# Side-chain swaps in a minibinder against a Fulvivirga DinB-like protein

## The starting design

The starting design was a 65-residue helical minibinder modelled against a DinB-like domain-containing protein from Fulvivirga. All structures and effects described here are computed predictions, and none has been checked by experiment.

Target sequence: MGVISNSLIHALDGRNSHLPASVVLEGLKPEIAGKYIEGSPYTIWQQIEHINFWQERYIGHIKGQTLPKISDLEEGWPGEDAPSGKAELDAAISSLAAGIAEVRTMLSRGAEIKYPSNYNSGYDVITSMAMHLSYHLGQIMIMRRILGDYPPPSGGYTW

Starting binder sequence: MPISFEKARMARRIFRTLRRMKRQGASKEQVKAALIIMYAEYFGDDDSSEFSLSDLLDDVDRLFR

Predicted starting complex, target first:
Amino acid sequence: MGVISNSLIHALDGRNSHLPASVVLEGLKPEIAGKYIEGSPYTIWQQIEHINFWQERYIGHIKGQTLPKISDLEEGWPGEDAPSGKAELDAAISSLAAGIAEVRTMLSRGAEIKYPSNYNSGYDVITSMAMHLSYHLGQIMIMRRILGDYPPPSGGYTW
Amino acid sequence: MPISFEKARMARRIFRTLRRMKRQGASKEQVKAALIIMYAEYFGDDDSSEFSLSDLLDDVDRLFR
């Protein structure tokens, strides 16, 4: 596996920078995921589904799929502020984790990485995915801290 | 294609479909019937401990509270 691919895998994992998605989302309960925070336009649940929305699009791009145009920026944000329960939350968290694993597998196998014309390369798409993930995981972490739901069971930052 | 990624996507599609049905006026019973059919199609012979039908049906009950 090449240096660029390994660096992208590290970016997706938050390596040497922040907790990985699996730890950031560890132990999250439906009642916390749907809890309102004053000053935040979205709940943790809405953040998770927003990550999933864009992750599916990034993966579609690198697989060469033609995706519908986004006509409304709110399209990537669900109207529901909470999951219906544990099963819906678990499905969303599993999808997020599976998407990261999918891209890691593609990079590790040297799969052809495609891209639409508004990107410079397939690596540029994956870089965008990694940046978008890190951005929203940071928001989720501060939201869990505000709600008194920190650290995750595996622990938080010690540095 | 890894099976877990596509199955996770299908689970999320199930919930999006159920929510759409509710918004369009479907009863709880109609939504549960649709869930059972989609679950069988997507997970019928695959023993996935993460997505039990019982847990999904409980979520439908909560959706209609």

The binder's first helix lay along a largely helical surface of the target. At one end, binder F5 rested against target I59, A98, G99 and E102. In the middle, binder R12 formed salt bridges with target E49 and E56, while binder F15 covered target A87, E88 and A91. Farther along, binder R19 and R23 reached E80 in a target loop. From the binder's third helix, D59 hydrogen-bonded to target S84 and the backbone of G85, A87 and E88.

Each trial changed the best design so far, called the template, and was compared with it. All swaps refer to binder residues.

## Trial 1: A11S, R19V and R62V

Together, A11S, R19V and R62V were predicted to diminish binding greatly, and the variant could not be placed reliably. In the template, binder A11 had grazed target A91, R62 had leaned on target S84, and R19 had paired with target E80 and E88 while hydrogen-bonding to the A82 backbone. Valine can supply none of these polar interactions, making R19V a plausible cause, although it was not tested alone.

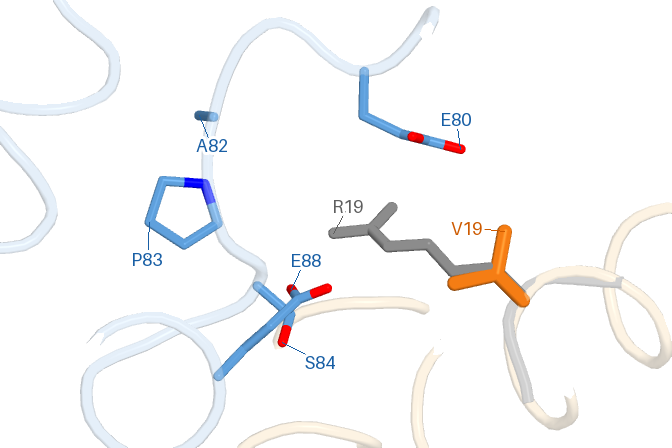
R19V laid onto the earlier pose near target E80, A82 and E88, with the old side chain gray, the new one orange and target residues blue. Each close-up shows one of several predicted models, with close polar atoms joined by dashes; the description keeps to bonds found in a majority of the models.

## Trial 2: P2N

P2N left predicted binding essentially unchanged. Neither proline nor asparagine made lasting contact with the target from this N-terminal loop, and the template was retained.

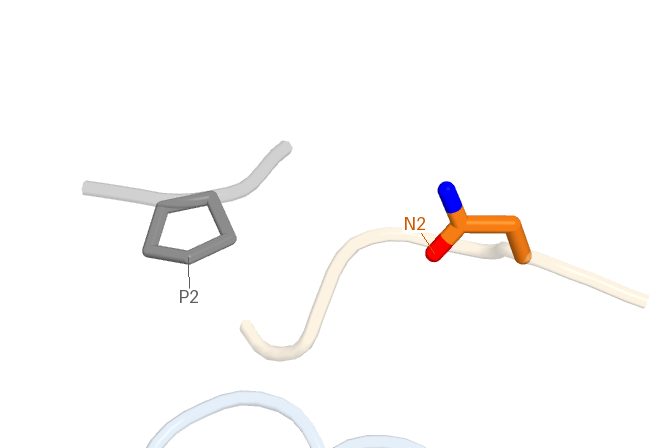
P2N, with the old binder laid onto the new pose and no target residue near enough to draw.

## Trial 3: A8Y, R12Y and D59H

The variant carrying A8Y, R12Y and D59H was predicted to bind much more weakly and had no dependable placement. Binder A8 had sat against target S95, where tyrosine may be too bulky. The other swaps removed the positive charge that paired with target E49 and E56 and the carboxylate that accepted hydrogen bonds from the target backbone. Any of these could have contributed.

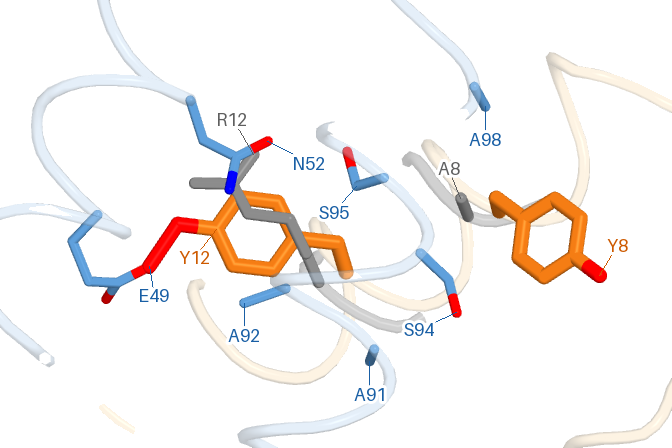
R12Y and A8Y beside target E49, N52, A91 and S95.

## Trial 4: M1S

With M1S, predicted binding stayed about level. Neither residue engaged the target steadily from the binder's N-terminus. Binder D59 gained a hydrogen bond to the backbone of target K86, but the swap was not kept.

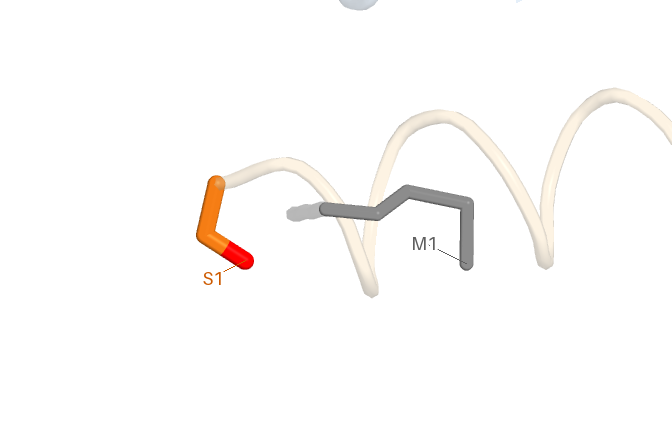
M1S, with the old binder laid onto the new pose and no target residue within drawing range.

## Trial 5: R9M, R19K and R23K

R9M, R19K and R23K together made little difference to predicted binding. Binder M9 lay against target E56 as arginine had. K19 kept the salt bridge to target E88 but lost E80 and A82, and K23 also let go of E80. Elsewhere, binder L56 and D59 lost packing against target A87 and S84, respectively. The contacts with E80 thus appeared dispensable, at least while a positive charge still met E88.

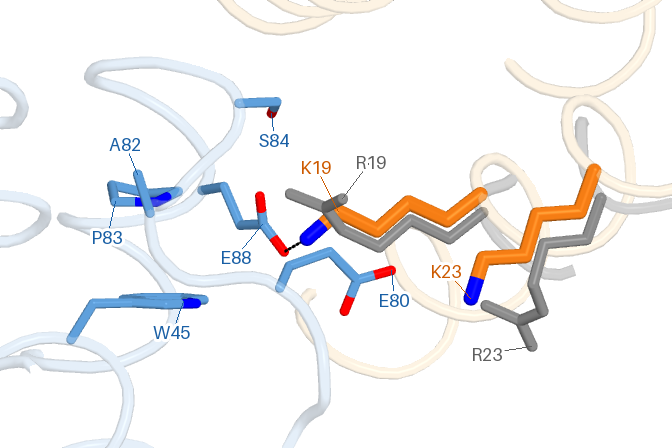
R19K and R23K near target E80, A82 and E88.

## Trial 6: F5M, F15L and F51H

A large drop in predicted binding followed F5M, F15L and F51H, and no trustworthy pose emerged. Binder F5 had covered the target patch around A98 and G99, while F15 and the loop residue F51 had both met target A91. Broad phenyl rings suit a surface of such small side chains, so their combined loss probably left it poorly covered.

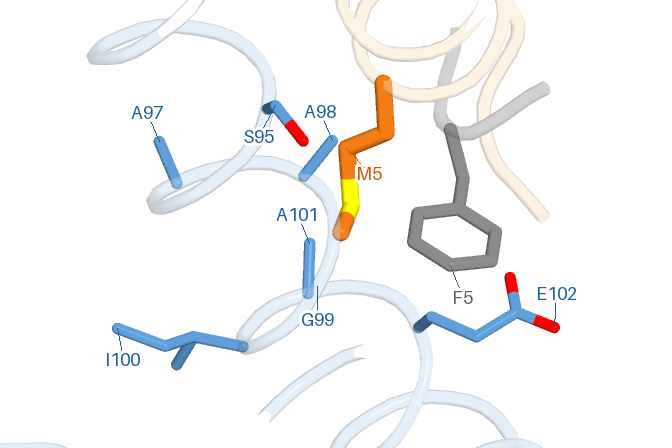
F5M laid onto the earlier pose beside target A98, G99 and E102.

## Trial 7: F15N

F15N alone was predicted to weaken binding sharply, leaving the binder's position uncertain. The ring in the first helix had lain across target A87, E88 and A91. Asparagine is smaller and polar, and presumably could not replace that nonpolar cover.

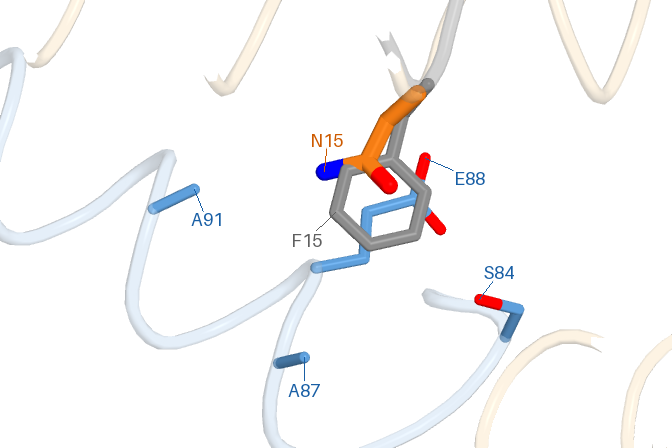
F15N beside target S84, A87, E88 and A91.

## Trial 8: R19E, D59L and R62P

With R19E, D59L and R62P, the binder was predicted to bind more weakly. It adopted a different pose in which none of the new residues held the target. R19E put a negative charge where arginine had faced target E80 and E88, D59L removed the hydrogen bonds around target S84 and G85, and R62P replaced a contact with S84 by a residue that tends to disrupt helices. Their separate effects could not be resolved.

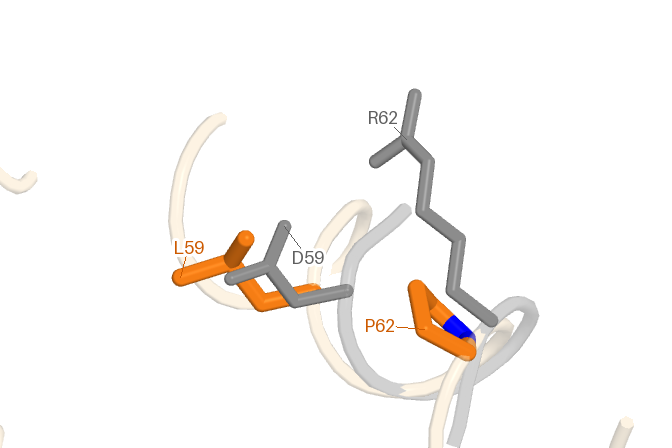
D59L and R62P, with the old binder laid onto the new pose and no target residue close enough to show.

## Trial 9: I3V

I3V had no appreciable effect on predicted binding. Binder I3, early in the first helix, had no stable contact, and valine only brushed target A98. The hydrogen bond from binder D59 to target K86 appeared again, and the template stood.

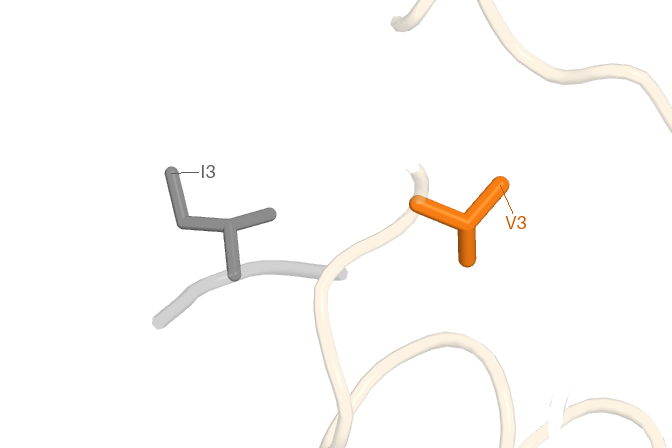
I3V, with the old binder laid onto the new pose and no target residue near enough to draw.

## Trial 10: P2E, R23Q and E50A

The combination of P2E, R23Q and E50A was predicted to bind about as tightly as the template. Binder loop positions 2 and 50 were free of steady target contacts before and after. Glutamine at 23 gave up the salt bridge to target E80, again suggesting that this pair contributed little.

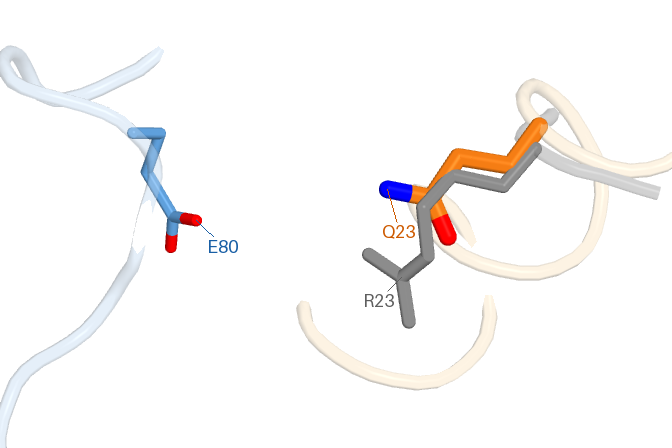
R23Q near target E80.

## Trial 11: L56M

L56M was predicted to boost binding greatly, and the variant became the template. Methionine in the third helix rested against target A87, just as leucine had. Binder F51 gained contact with target S94, and D59 bonded to the K86 backbone, although that bond had appeared earlier without benefit. The flexible, unbranched side chain may have let its neighbors settle better, but the contacts do not explain so large a gain.

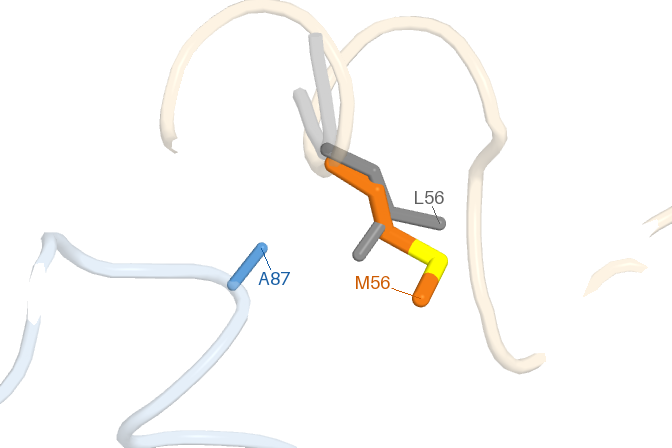
L56M beside target A87.

## Trial 12: R20A

Predicted binding was much the same after R20A. Neither side chain reached the target steadily from the first helix. Binder F5 lost a contact with target E56 that it had in the new template, and the swap was not adopted.

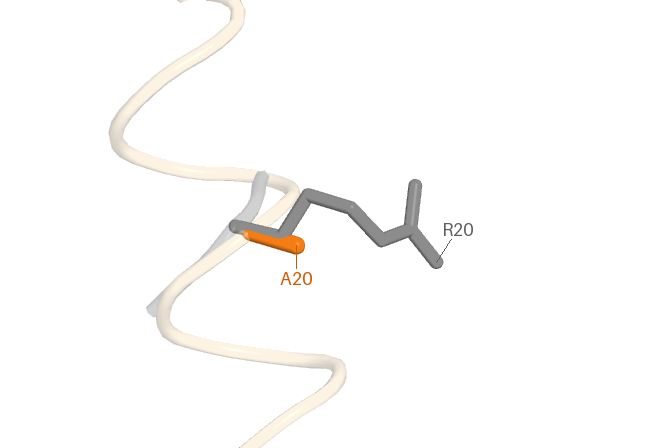
R20A, with no target residue close enough to show.

## Trial 13: S4I, F5H and A8N

S4I, F5H and A8N together were predicted to diminish binding severely. Binder position 4 lost its light touch on target A98. H5 kept only A98 from the phenylalanine's broad patch, while N8 stayed against target S95 and added contact with S94, including a backbone hydrogen bond. Binder R9 lost its packing and salt bridge with target E56, and R12 lost S95. The new hydrogen bond apparently could not offset this loosening of the first helix, though no single swap can be blamed.

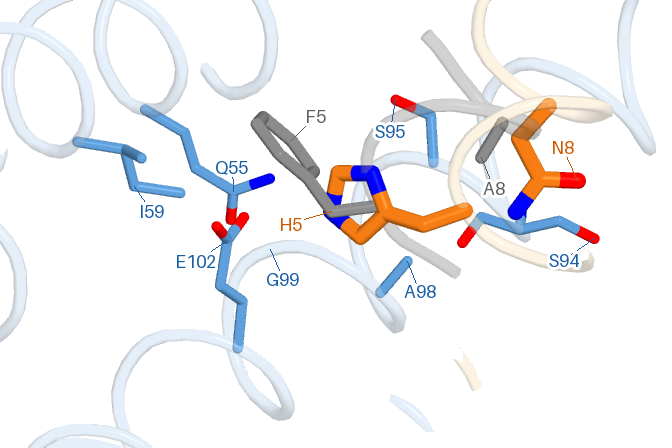
F5H and A8N near target I59, S94, S95, A98 and E102.

## Trial 14: F15I

The F15I variant was predicted to bind far more weakly. Isoleucine kept contact with target E88 but lost A87 and A91. Binder F5 and R9 also detached from target E56, despite a new salt bridge between binder D55 and target K86. Since both asparagine and isoleucine fared poorly here, the position seemed to need the ring's size and shape as well as its hydrophobicity.

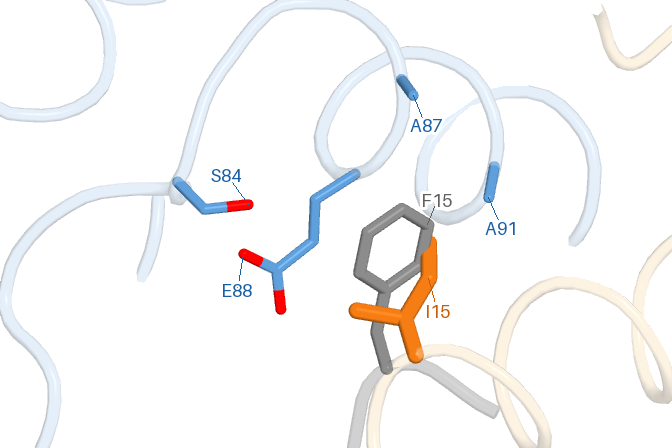
F15I beside target S84, A87, E88 and A91.

## Trial 15: S4Q, R16H and E50N

With S4Q, R16H and E50N, the binder was predicted to bind more tightly, and all three swaps entered the template. Binder R16 had only skimmed target E56, whereas H16 hydrogen-bonded to target E49. Q4 and N50 gave up faint contacts with target A98 and S94, respectively. Binder F5 shifted from target E56, I59 and G99 toward A101 and T105, and R9 gained S95. The histidine bond and the repacking are both plausible contributors, but neither was isolated.

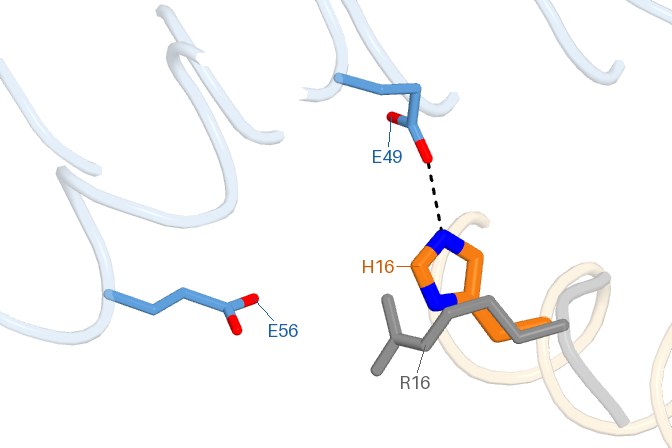
R16H near target E49 and E56.

## Trial 16: F5L

F5L neither boosted nor diminished predicted binding appreciably. Leucine met target A98 and E102, where the ring had met A101, E102 and T105. Binder R9 lost target S95, and F51 lost target D90. A sizeable aliphatic residue thus seemed adequate here in this template, though phenylalanine was retained.

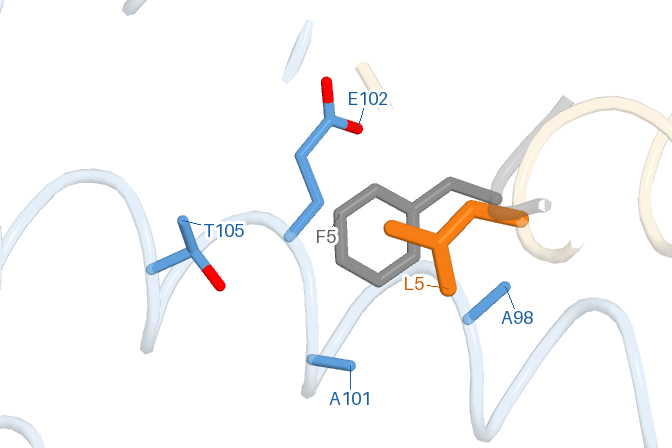
F5L beside target A98, A101, E102 and T105.

## Trial 17: I3V

Applied to the updated template, I3V again left predicted binding about the same. Neither branched side chain engaged the target steadily, consistent with a position outside the interface.

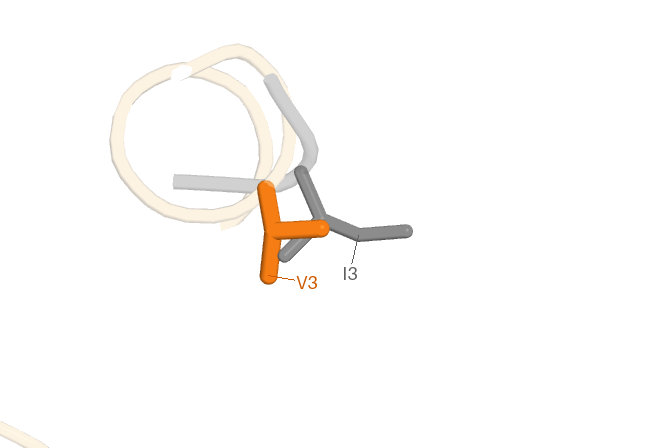
I3V, with no target residue within drawing range.

## Trial 18: R23K

On its own, R23K was close to neutral for predicted binding. The shorter lysine lost the salt bridge to target E80, as it had in combination. This peripheral pair was perhaps too exposed to water to add much, and the template kept arginine.

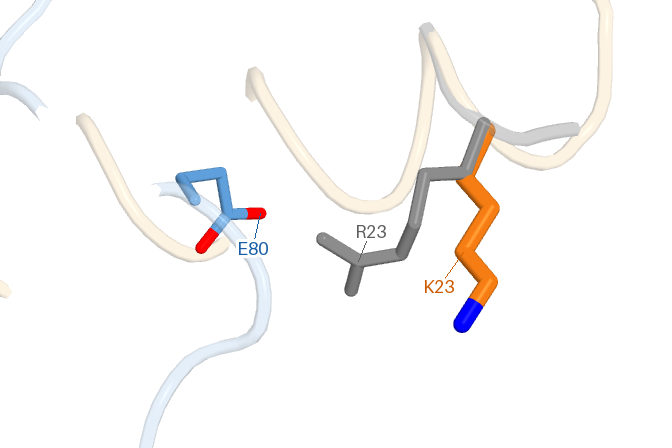
R23K near target E80.

## Trial 19: A8V

The A8V variant was predicted to bind on a par with the template and was not carried forward. Alanine had lightly touched target S94, S95 and A98. Valine pressed more firmly on S94 and A98, but binder F51 lost target D90. The site evidently had room for a slightly larger nonpolar residue, without net gain.

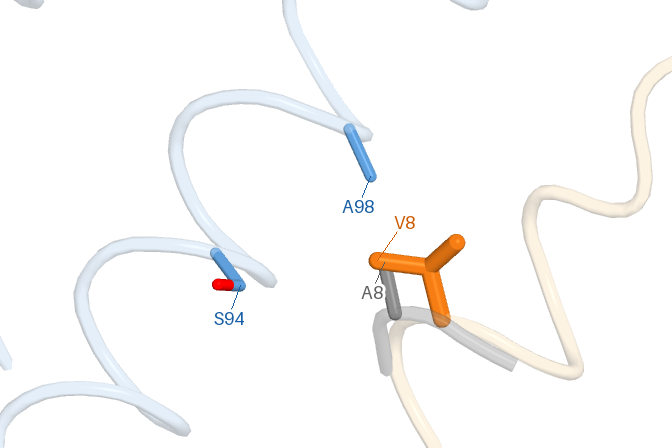
A8V beside target S94 and A98.

## The final design

The best design came from trial 15 and differed from the start by S4Q, R16H, E50N and L56M. It was predicted to bind much more tightly than the starting design, with a confidently modelled interface.

Final binder sequence: MPIQFEKARMARRIFHTLRRMKRQGASKEQVKAALIIMYAEYFGDDDSSNFSLSDMLDDVDRLFR

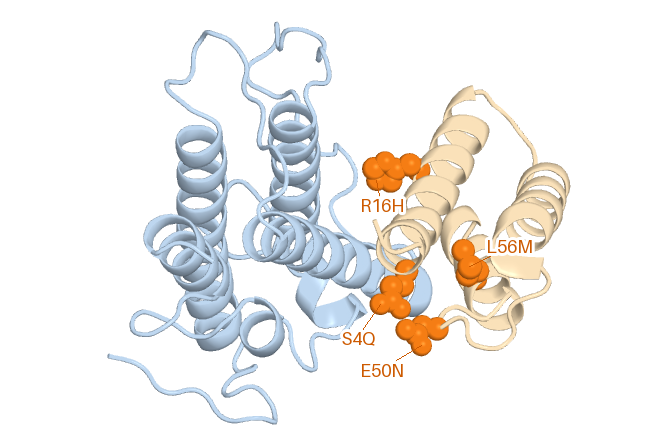
The final complex, with the target pale blue, the binder pale orange and the side chains that differ from the start as orange spheres.

## What the target wants from a binder

The predictions favored, most clearly, phenylalanine at binder position 15 over target A87, E88 and A91. They also favored methionine over leucine at 56, although M56 was not among the final model's steady target contacts. Position 5 accepted phenylalanine or leucine near target E102, position 8 accepted alanine or valine, and F51 covered target D90, A91 and S94.

Around this nonpolar center, the favored designs met the target's glutamates with binder R12 at E49 and E56, H16 at E49, and arginine at 19 facing E88, where lysine was also tolerated. Binder D59 accepted hydrogen bonds from the target backbone at G85, A87 and E88. These positions were changed only in combinations, so their individual weights remain uncertain. Binder positions 1, 2, 3, 20 and 23 tolerated the swaps tried.

The predictions argued against smaller side chains at 15, whether polar or aliphatic. More tentatively, they disfavored polar residues at 5, bulky ones at 8, loss of positive charge at 12 or 19, and replacement of the aspartate at 59.